Researcher: The target is an S9 family peptidase from Flavobacterium: MKKLTFLLFFVFAAATAQKADRTNFGSLQNIKASDYAVTFTSNFSKTGGSNEPFKMVFINTITGKTNEVVLAEKTNIRKVHTDIEANFLGSKFVVVECYSEVEKRLPKASGFVSKLYLISLNDFKVTPISTEDFSLKNWQINTKTNKIVFIEQENGMKDLSGEVQKIMVFDLDNGTKREVFSNN
The starting design is a 90-residue minibinder: KTLTVTIKEISDDRVKVELKYEDDEYKDAMIMEIPKSAVDEDFLELLEDMLKEFQNDDFDFDSFIKFQRKFINYLFVLKGVDAEIEFRNI

This is the structural model for those sequences.
Amino acid sequence: MKKLTFLLFFVFAAATAQKADRTNFGSLQNIKASDYAVTFTSNFSKTGGSNEPFKMVFINTITGKTNEVVLAEKTNIRKVHTDIEANFLGSKFVVVECYSEVEKRLPKASGFVSKLYLISLNDFKVTPISTEDFSLKNWQINTKTNKIVFIEQENGMKDLSGEVQKIMVFDLDNGTKREVFSNN
Amino acid sequence: KTLTVTIKEISDDRVKVELKYEDDEYKDAMIMEIPKSAVDEDFLELLEDMLKEFQNDDFDFDSFIKFQRKFINYLFVLKGVDAEIEFRNI
């Protein structure tokens, strides 16, 4: 009786630990004109989602050293843009499109917004490009002018006039952004 | 409270899946434009899990957001599909 009970406990413990501890790597990409490749990790299972934040892993292909980057909490990576022929503050970088859960919910707001982040390969610092409380609609990078132009929409309506949208420009030379146009 | 799932073919190889949630406080929809091949057995199992959980009295907007996160992870992490997602307050 004691030996049988002990054996069953080992089997359950091992099975549970194995399922909970595994991680998966997402798509591996070289970052153009740099020493780095990047992937991301998740413990997402086939039948369920993960509640843990995505962790990006930058790999220096010369040294083998890694740098782990966590975006904002409750943020899911959609795409990492690794072929950018521009510099942010003089350094190479990636742009990350993601979906983030909304912390503050305006009336009739969606639970998720689209966001744009920049990660510098100099220091792996995360810089938000899109605006808090707005959802990214689209974006383009202009490598000739070293700018990112994007359109974003307020998440929710404060009144019956509809959602506020604005056209923004992010300056890659100094890390500032400004509104160029609004339908407000 | 209501939860509506709509699947519509939009071309030979793509479908649009709309998940729409509404209660007294919130309205939200997640609209996924995805390849037909992405609507596989595992995708449908995830939909079924959401619909089963919706039958519980305590399913709320946070529950809906949890499933939206699961669909995002399924599409982009596990499948790596060419998908577009729109979030709308209807």
What is the site like?

Modeller: Target strands supply Phe40, Arg78, Tyr99 and Phe112, and loops add Phe44, Lys46 and Phe54. The binder meets them mainly through helix 2 and strand 4. Every structure and effect here comes from prediction, with nothing measured in a lab. Each variant is compared with the reference, the best design so far.

Researcher: What does E45D/I72M do? Glu45 in helix 1 has no steady partner; Ile72 in helix 2 touches target Asn76, Tyr99 and Phe112.

Modeller: The predicted effect is positive, making this the reference. Met72 keeps those partners, perhaps fitting them more flexibly, while Asp45 stays free. Binder Asp82 gains salt bridges to target Arg78 and Lys79. Neither substitution is isolated.

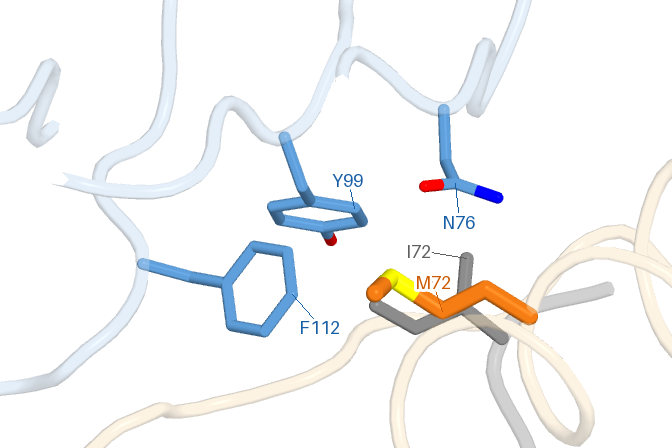
I72M, old side chain gray and new orange, with target Asn76, Tyr99 and Phe112 in blue. Dashes in these pictures mark polar contacts in a single prediction; the text counts only contacts that most of the models share.

Researcher: D82W/I85W replaces that loop aspartate and strand 4's Ile85, which lies against target Tyr99.

Modeller: The calculation disfavors it. Trp85 retains Tyr99 and Trp82 reaches target Ser27 and Phe40, probably poor compensation for the lost salt bridges.

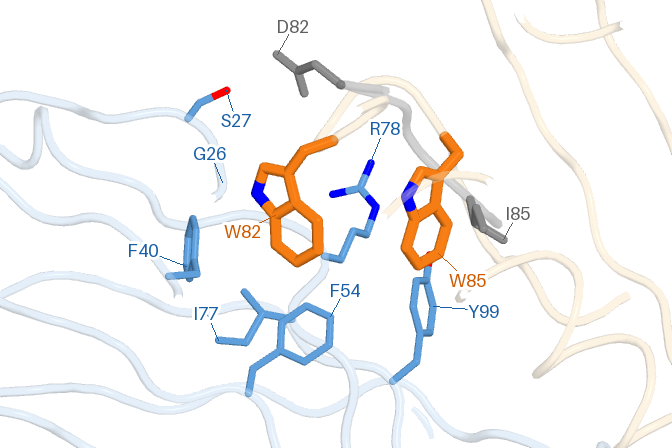
D82W/I85W near target Ser27, Phe40 and Tyr99, with the old binder overlaid on the new pose.

Researcher: And Q68F/E84D/F87P? Gln68 touches target Phe112, Glu84 grazes Arg78 and Tyr99, and Phe87 meets both rings.

Modeller: It is inferior by the score, with no reliable placement. Proline may distort strand 4 while removing aromatic packing.

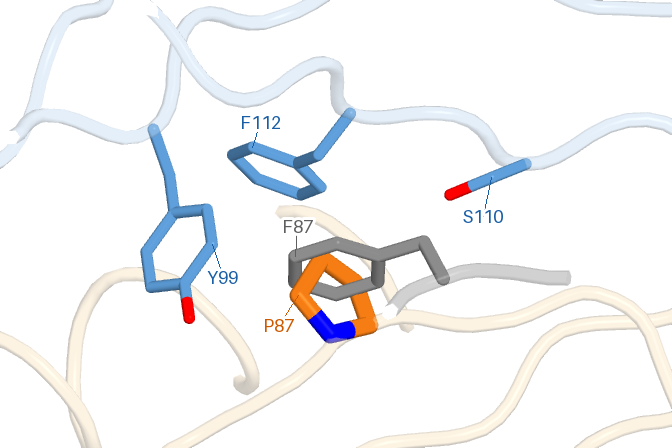
F87P with target Tyr99, Ser110 and Phe112.

Researcher: N73T/D82S/R88L alters Asp82 again, plus Asn73, against target Phe44, Phe54 and Asn76, and Arg88, whose backbone bonds to target Ser110.

Modeller: This is expected to reduce affinity. Thr73 keeps only the phenylalanines, and Ser82 and Leu88 disengage. Losing the salt bridges plausibly contributes.

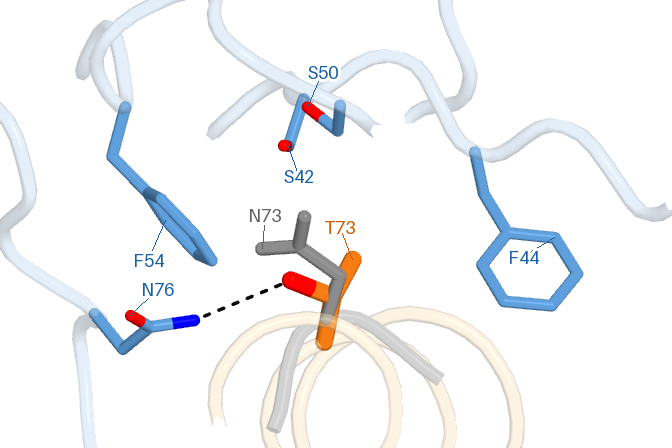
N73T with target Phe44, Phe54 and Asn76.

Researcher: What about I65L/R88E, changing Arg88 along with Ile65, which rests on target Glu101, Gly111 and Phe112?

Modeller: The predicted effect is neutral, so the reference stays. Leu65 retains Glu101 and Phe112, apparently enough, and Glu88 loses the Ser110 bond.

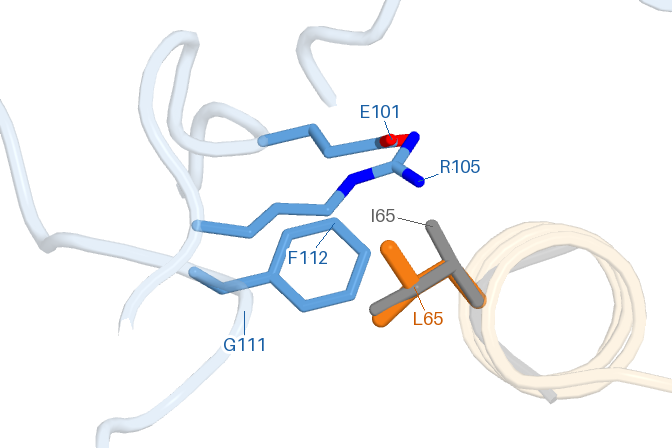
I65L with target Glu101, Gly111 and Phe112.

Researcher: M72L/F76Y/L78R changes Met72 and two helix 2 neighbours: Phe76, on target Arg78 and Tyr99, and Leu78, on target Phe44.

Modeller: It is computed to be unfavorable. All three keep their partners, but binder Asp42 and Asp82 lose salt bridges, suggesting an indirect cost.

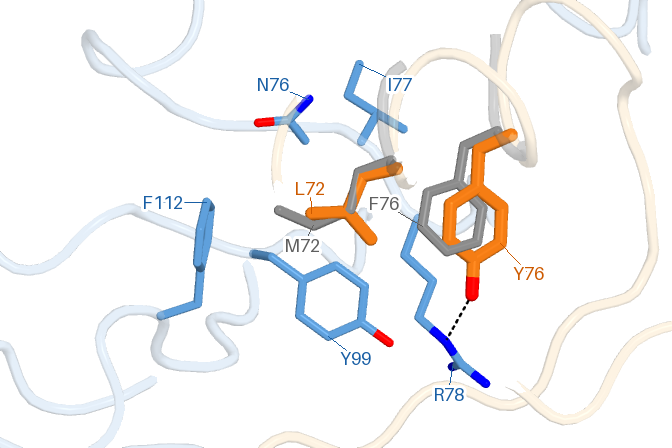
F76Y/M72L with target Asn76, Arg78, Tyr99 and Phe112.

Researcher: How does F76W/E84K fare, where both old residues face target Arg78 and Tyr99?

Modeller: The predicted effect is negative. Trp76 keeps both partners, Lys84 has none, and binder Ile85 stops packing against Tyr99. The larger ring may crowd its neighbours.

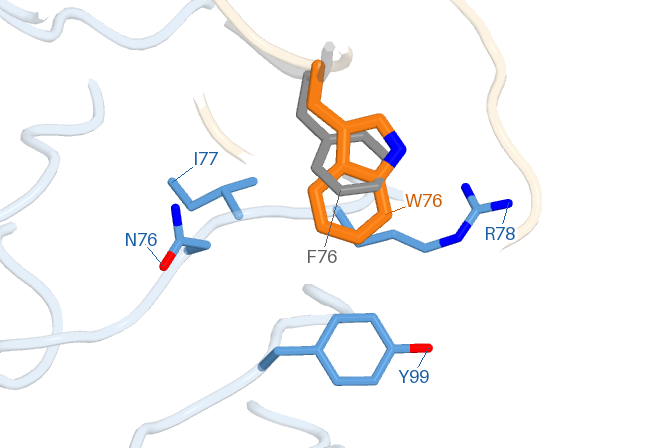
F76W with target Arg78 and Tyr99.

Researcher: In V77T/F87L, Val77 starts against target Ser42 and Phe54, and Phe87 against Tyr99 and Phe112.

Modeller: The score is about level. In a shifted pose, Thr77 meets target Phe40 and Phe54, while Leu87 seems large enough to reach both its rings.

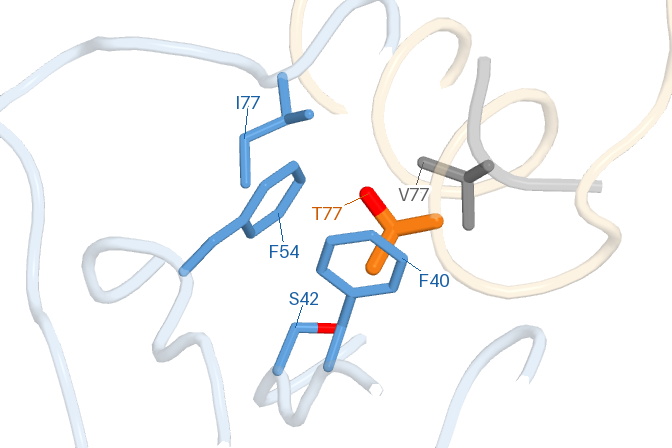
V77T with target Phe40, Ser42 and Phe54.

Researcher: And K70W/N73V/I85M? Lys70 touches target Gly48 and Gly49, Asn73 bonds to Asn76, and Ile85 meets Tyr99.

Modeller: The calculation has no preference. The pose moves, and Trp70 spreads along the target loop from Phe44 to Gly49. Met85 holds Tyr99, but Val73 loses the hydrogen bond, so gains and losses may cancel.

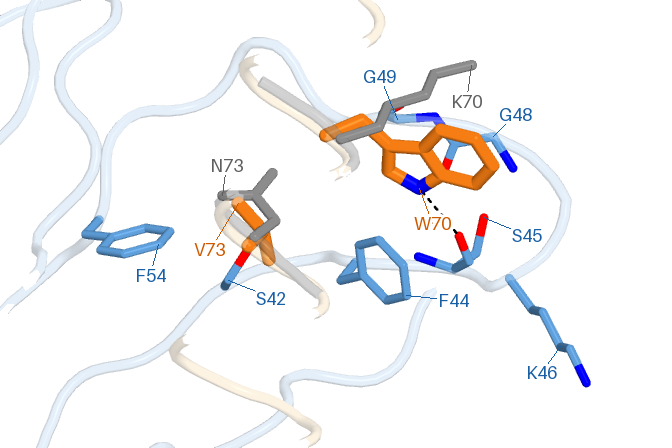
K70W/N73V with target Phe44, Lys46, Gly48 and Phe54.

Researcher: A83G/F87V replaces loop residue Ala83, backbone-bonded to target Arg78, and Phe87, spanning Tyr99 and Phe112.

Modeller: It is disfavored by the calculation. The binder shifts, Gly83 loses that bond, and Val87 holds only Tyr99. Valine is probably too short, and glycine may loosen the loop.

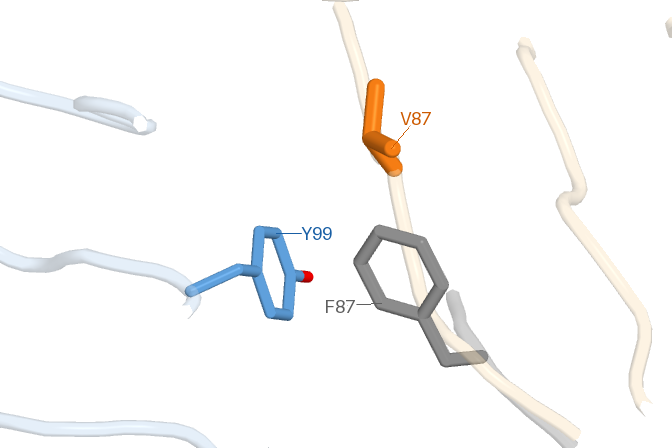
F87V beside target Tyr99, with the old binder overlaid on the new pose.

Researcher: What of N73D/F87M, where each old residue touches a pair of target rings?

Modeller: Predicted affinity is essentially unchanged. Asp73 keeps only its bond to target Asn76, and Met87 only target Phe112. Reaching Phe112 may be what position 87 needs.

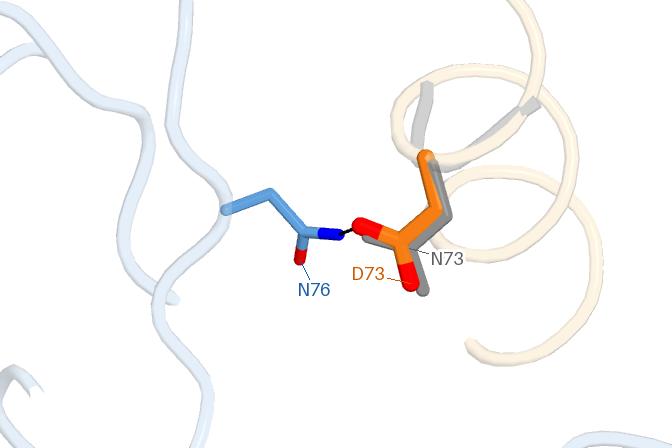
N73D beside target Asn76, with the old binder overlaid on the new pose.

Researcher: Y26A/N73T/G80Q revisits Asn73 and changes two loop residues: Tyr26, on target Arg105, and Gly80, skimming Ser27.

Modeller: It is computed to be neutral. Ala26 loses contact, Thr73 holds target Phe44 and Asn76, and Gln80 leans on Ser27. Position 73 appears tolerant.

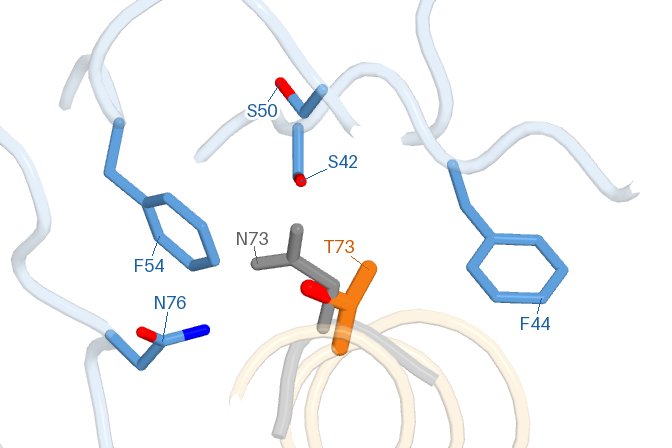
N73T with target Phe44, Phe54 and Asn76.

Researcher: And I65E/M72K? Both old residues touch target Phe112, with Ile65 also against Glu101.

Modeller: The predicted effect is strongly negative, and no dependable pose emerges. Burying charges against aromatic rings is probably costly, and Glu65 may repel target Glu101.

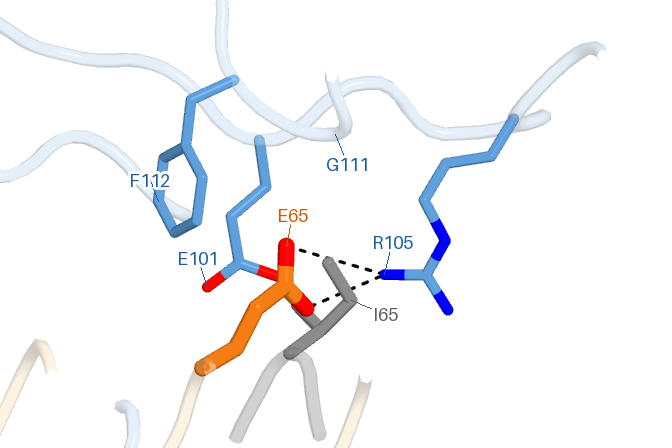
I65E with target Glu101, Arg105 and Phe112.

Researcher: D45E/F61Y/V77T changes the unengaged Asp45, helix 2's Phe61, on target Arg105 and Gly111, and Val77, on Ser42 and Phe54.

Modeller: It is far superior by the score and becomes the reference. The restored Glu45 touches target Lys46, Tyr61 hydrogen-bonds to Gly111's backbone, and Thr77 meets Phe40 and Phe54. Binder Tyr26 and Lys27 engage target Pro107, as they also do in the neutral V77T/F87L. The combination may matter, since no substitution is isolated.

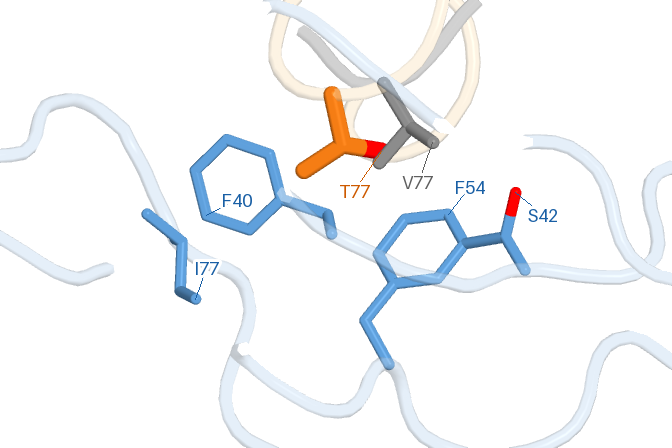
V77T with target Phe40, Ser42 and Phe54.

Researcher: In D28K/D49N, strand 3's Asp28 bonds to target Gly111's backbone, and helix 1's Asp49 brushes Lys46.

Modeller: This is expected to enhance affinity and is carried forward. The pose shifts and Tyr61 loses its hydrogen bond, but Lys28 bonds to the target backbone at Leu106, Pro107 and Ala109. Asn49 bonds to Lys46's backbone and touches target Thr47. Both can donate hydrogen bonds, which likely suits exposed loop carbonyls.

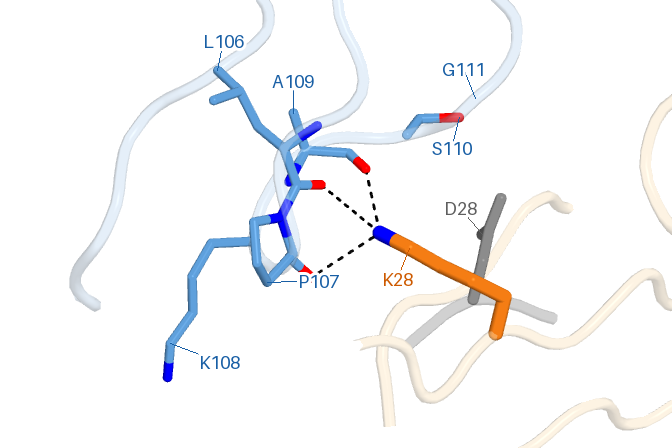
D28K with target Leu106, Pro107, Ala109 and Gly111.

Researcher: And K70L/F76L/L78N? Lys70 now only skirts the target's Phe44 loop, Phe76 covers target Ile77, Arg78 and Tyr99, and Leu78 touches Phe44.

Modeller: The calculation disfavors it. Leu70 reaches Phe44, but Asn78 disengages and Leu76 trades Arg78 and Tyr99 for target Phe40 and Phe54. Several contacts with target Lys46 also vanish, and these losses probably outweigh the gains.

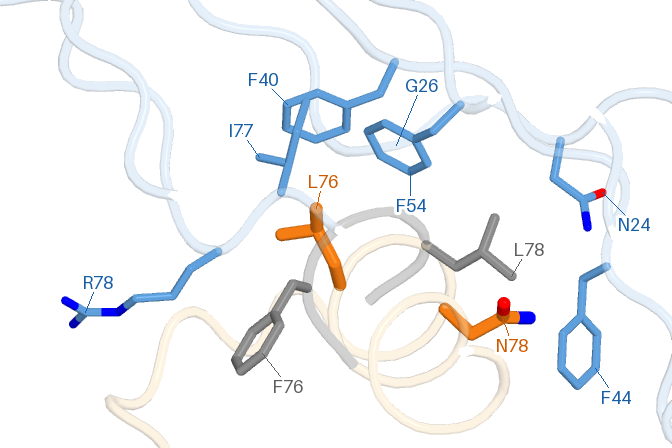
F76L/L78N with target Phe40, Phe44, Phe54 and Arg78.

Researcher: Which design is best overall?

Modeller: The one carrying D28K/D49N/F61Y/I72M/V77T, far superior to the start by the score, with a confidently predicted interface: KTLTVTIKEISDDRVKVELKYEDDEYKKAMIMEIPKSAVDEDFLELLENMLKEFQNDDFDYDSFIKFQRKFMNYLFTLKGVDAEIEFRNI

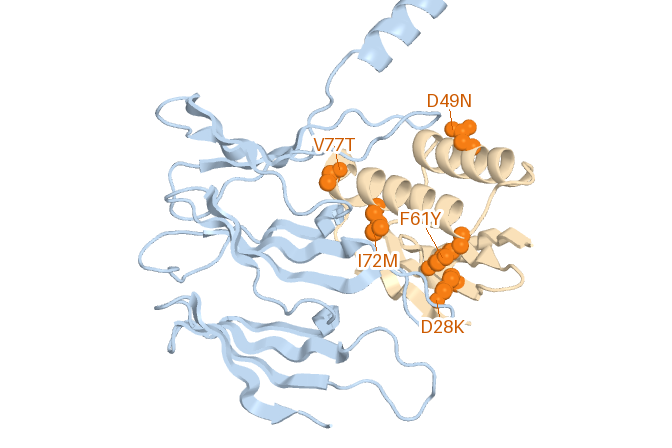
The final complex, target pale blue and binder pale orange, with side chains that differ from the start as orange spheres.

Researcher: What does this target want from a binder?

Modeller: The predictions favor a nonpolar core against target Tyr99 and Phe112: isoleucine or leucine at binder position 65, Met72, Phe76, and a side chain at 87 long enough to reach Phe112. Alongside, they favor Tyr61 on target Arg105, Thr77 on Phe40 and Phe54, and Leu78 on Phe44. At the rim, they favor Asp82 facing target Arg78 and Lys79, and hydrogen-bond donors at 28 and 49 facing loop backbones.

They disfavor variants with charges at 65 and 72, proline or valine at 87, or replacements for Phe76 or Asp82. Because the substitutions come in groups, each preference remains an inference.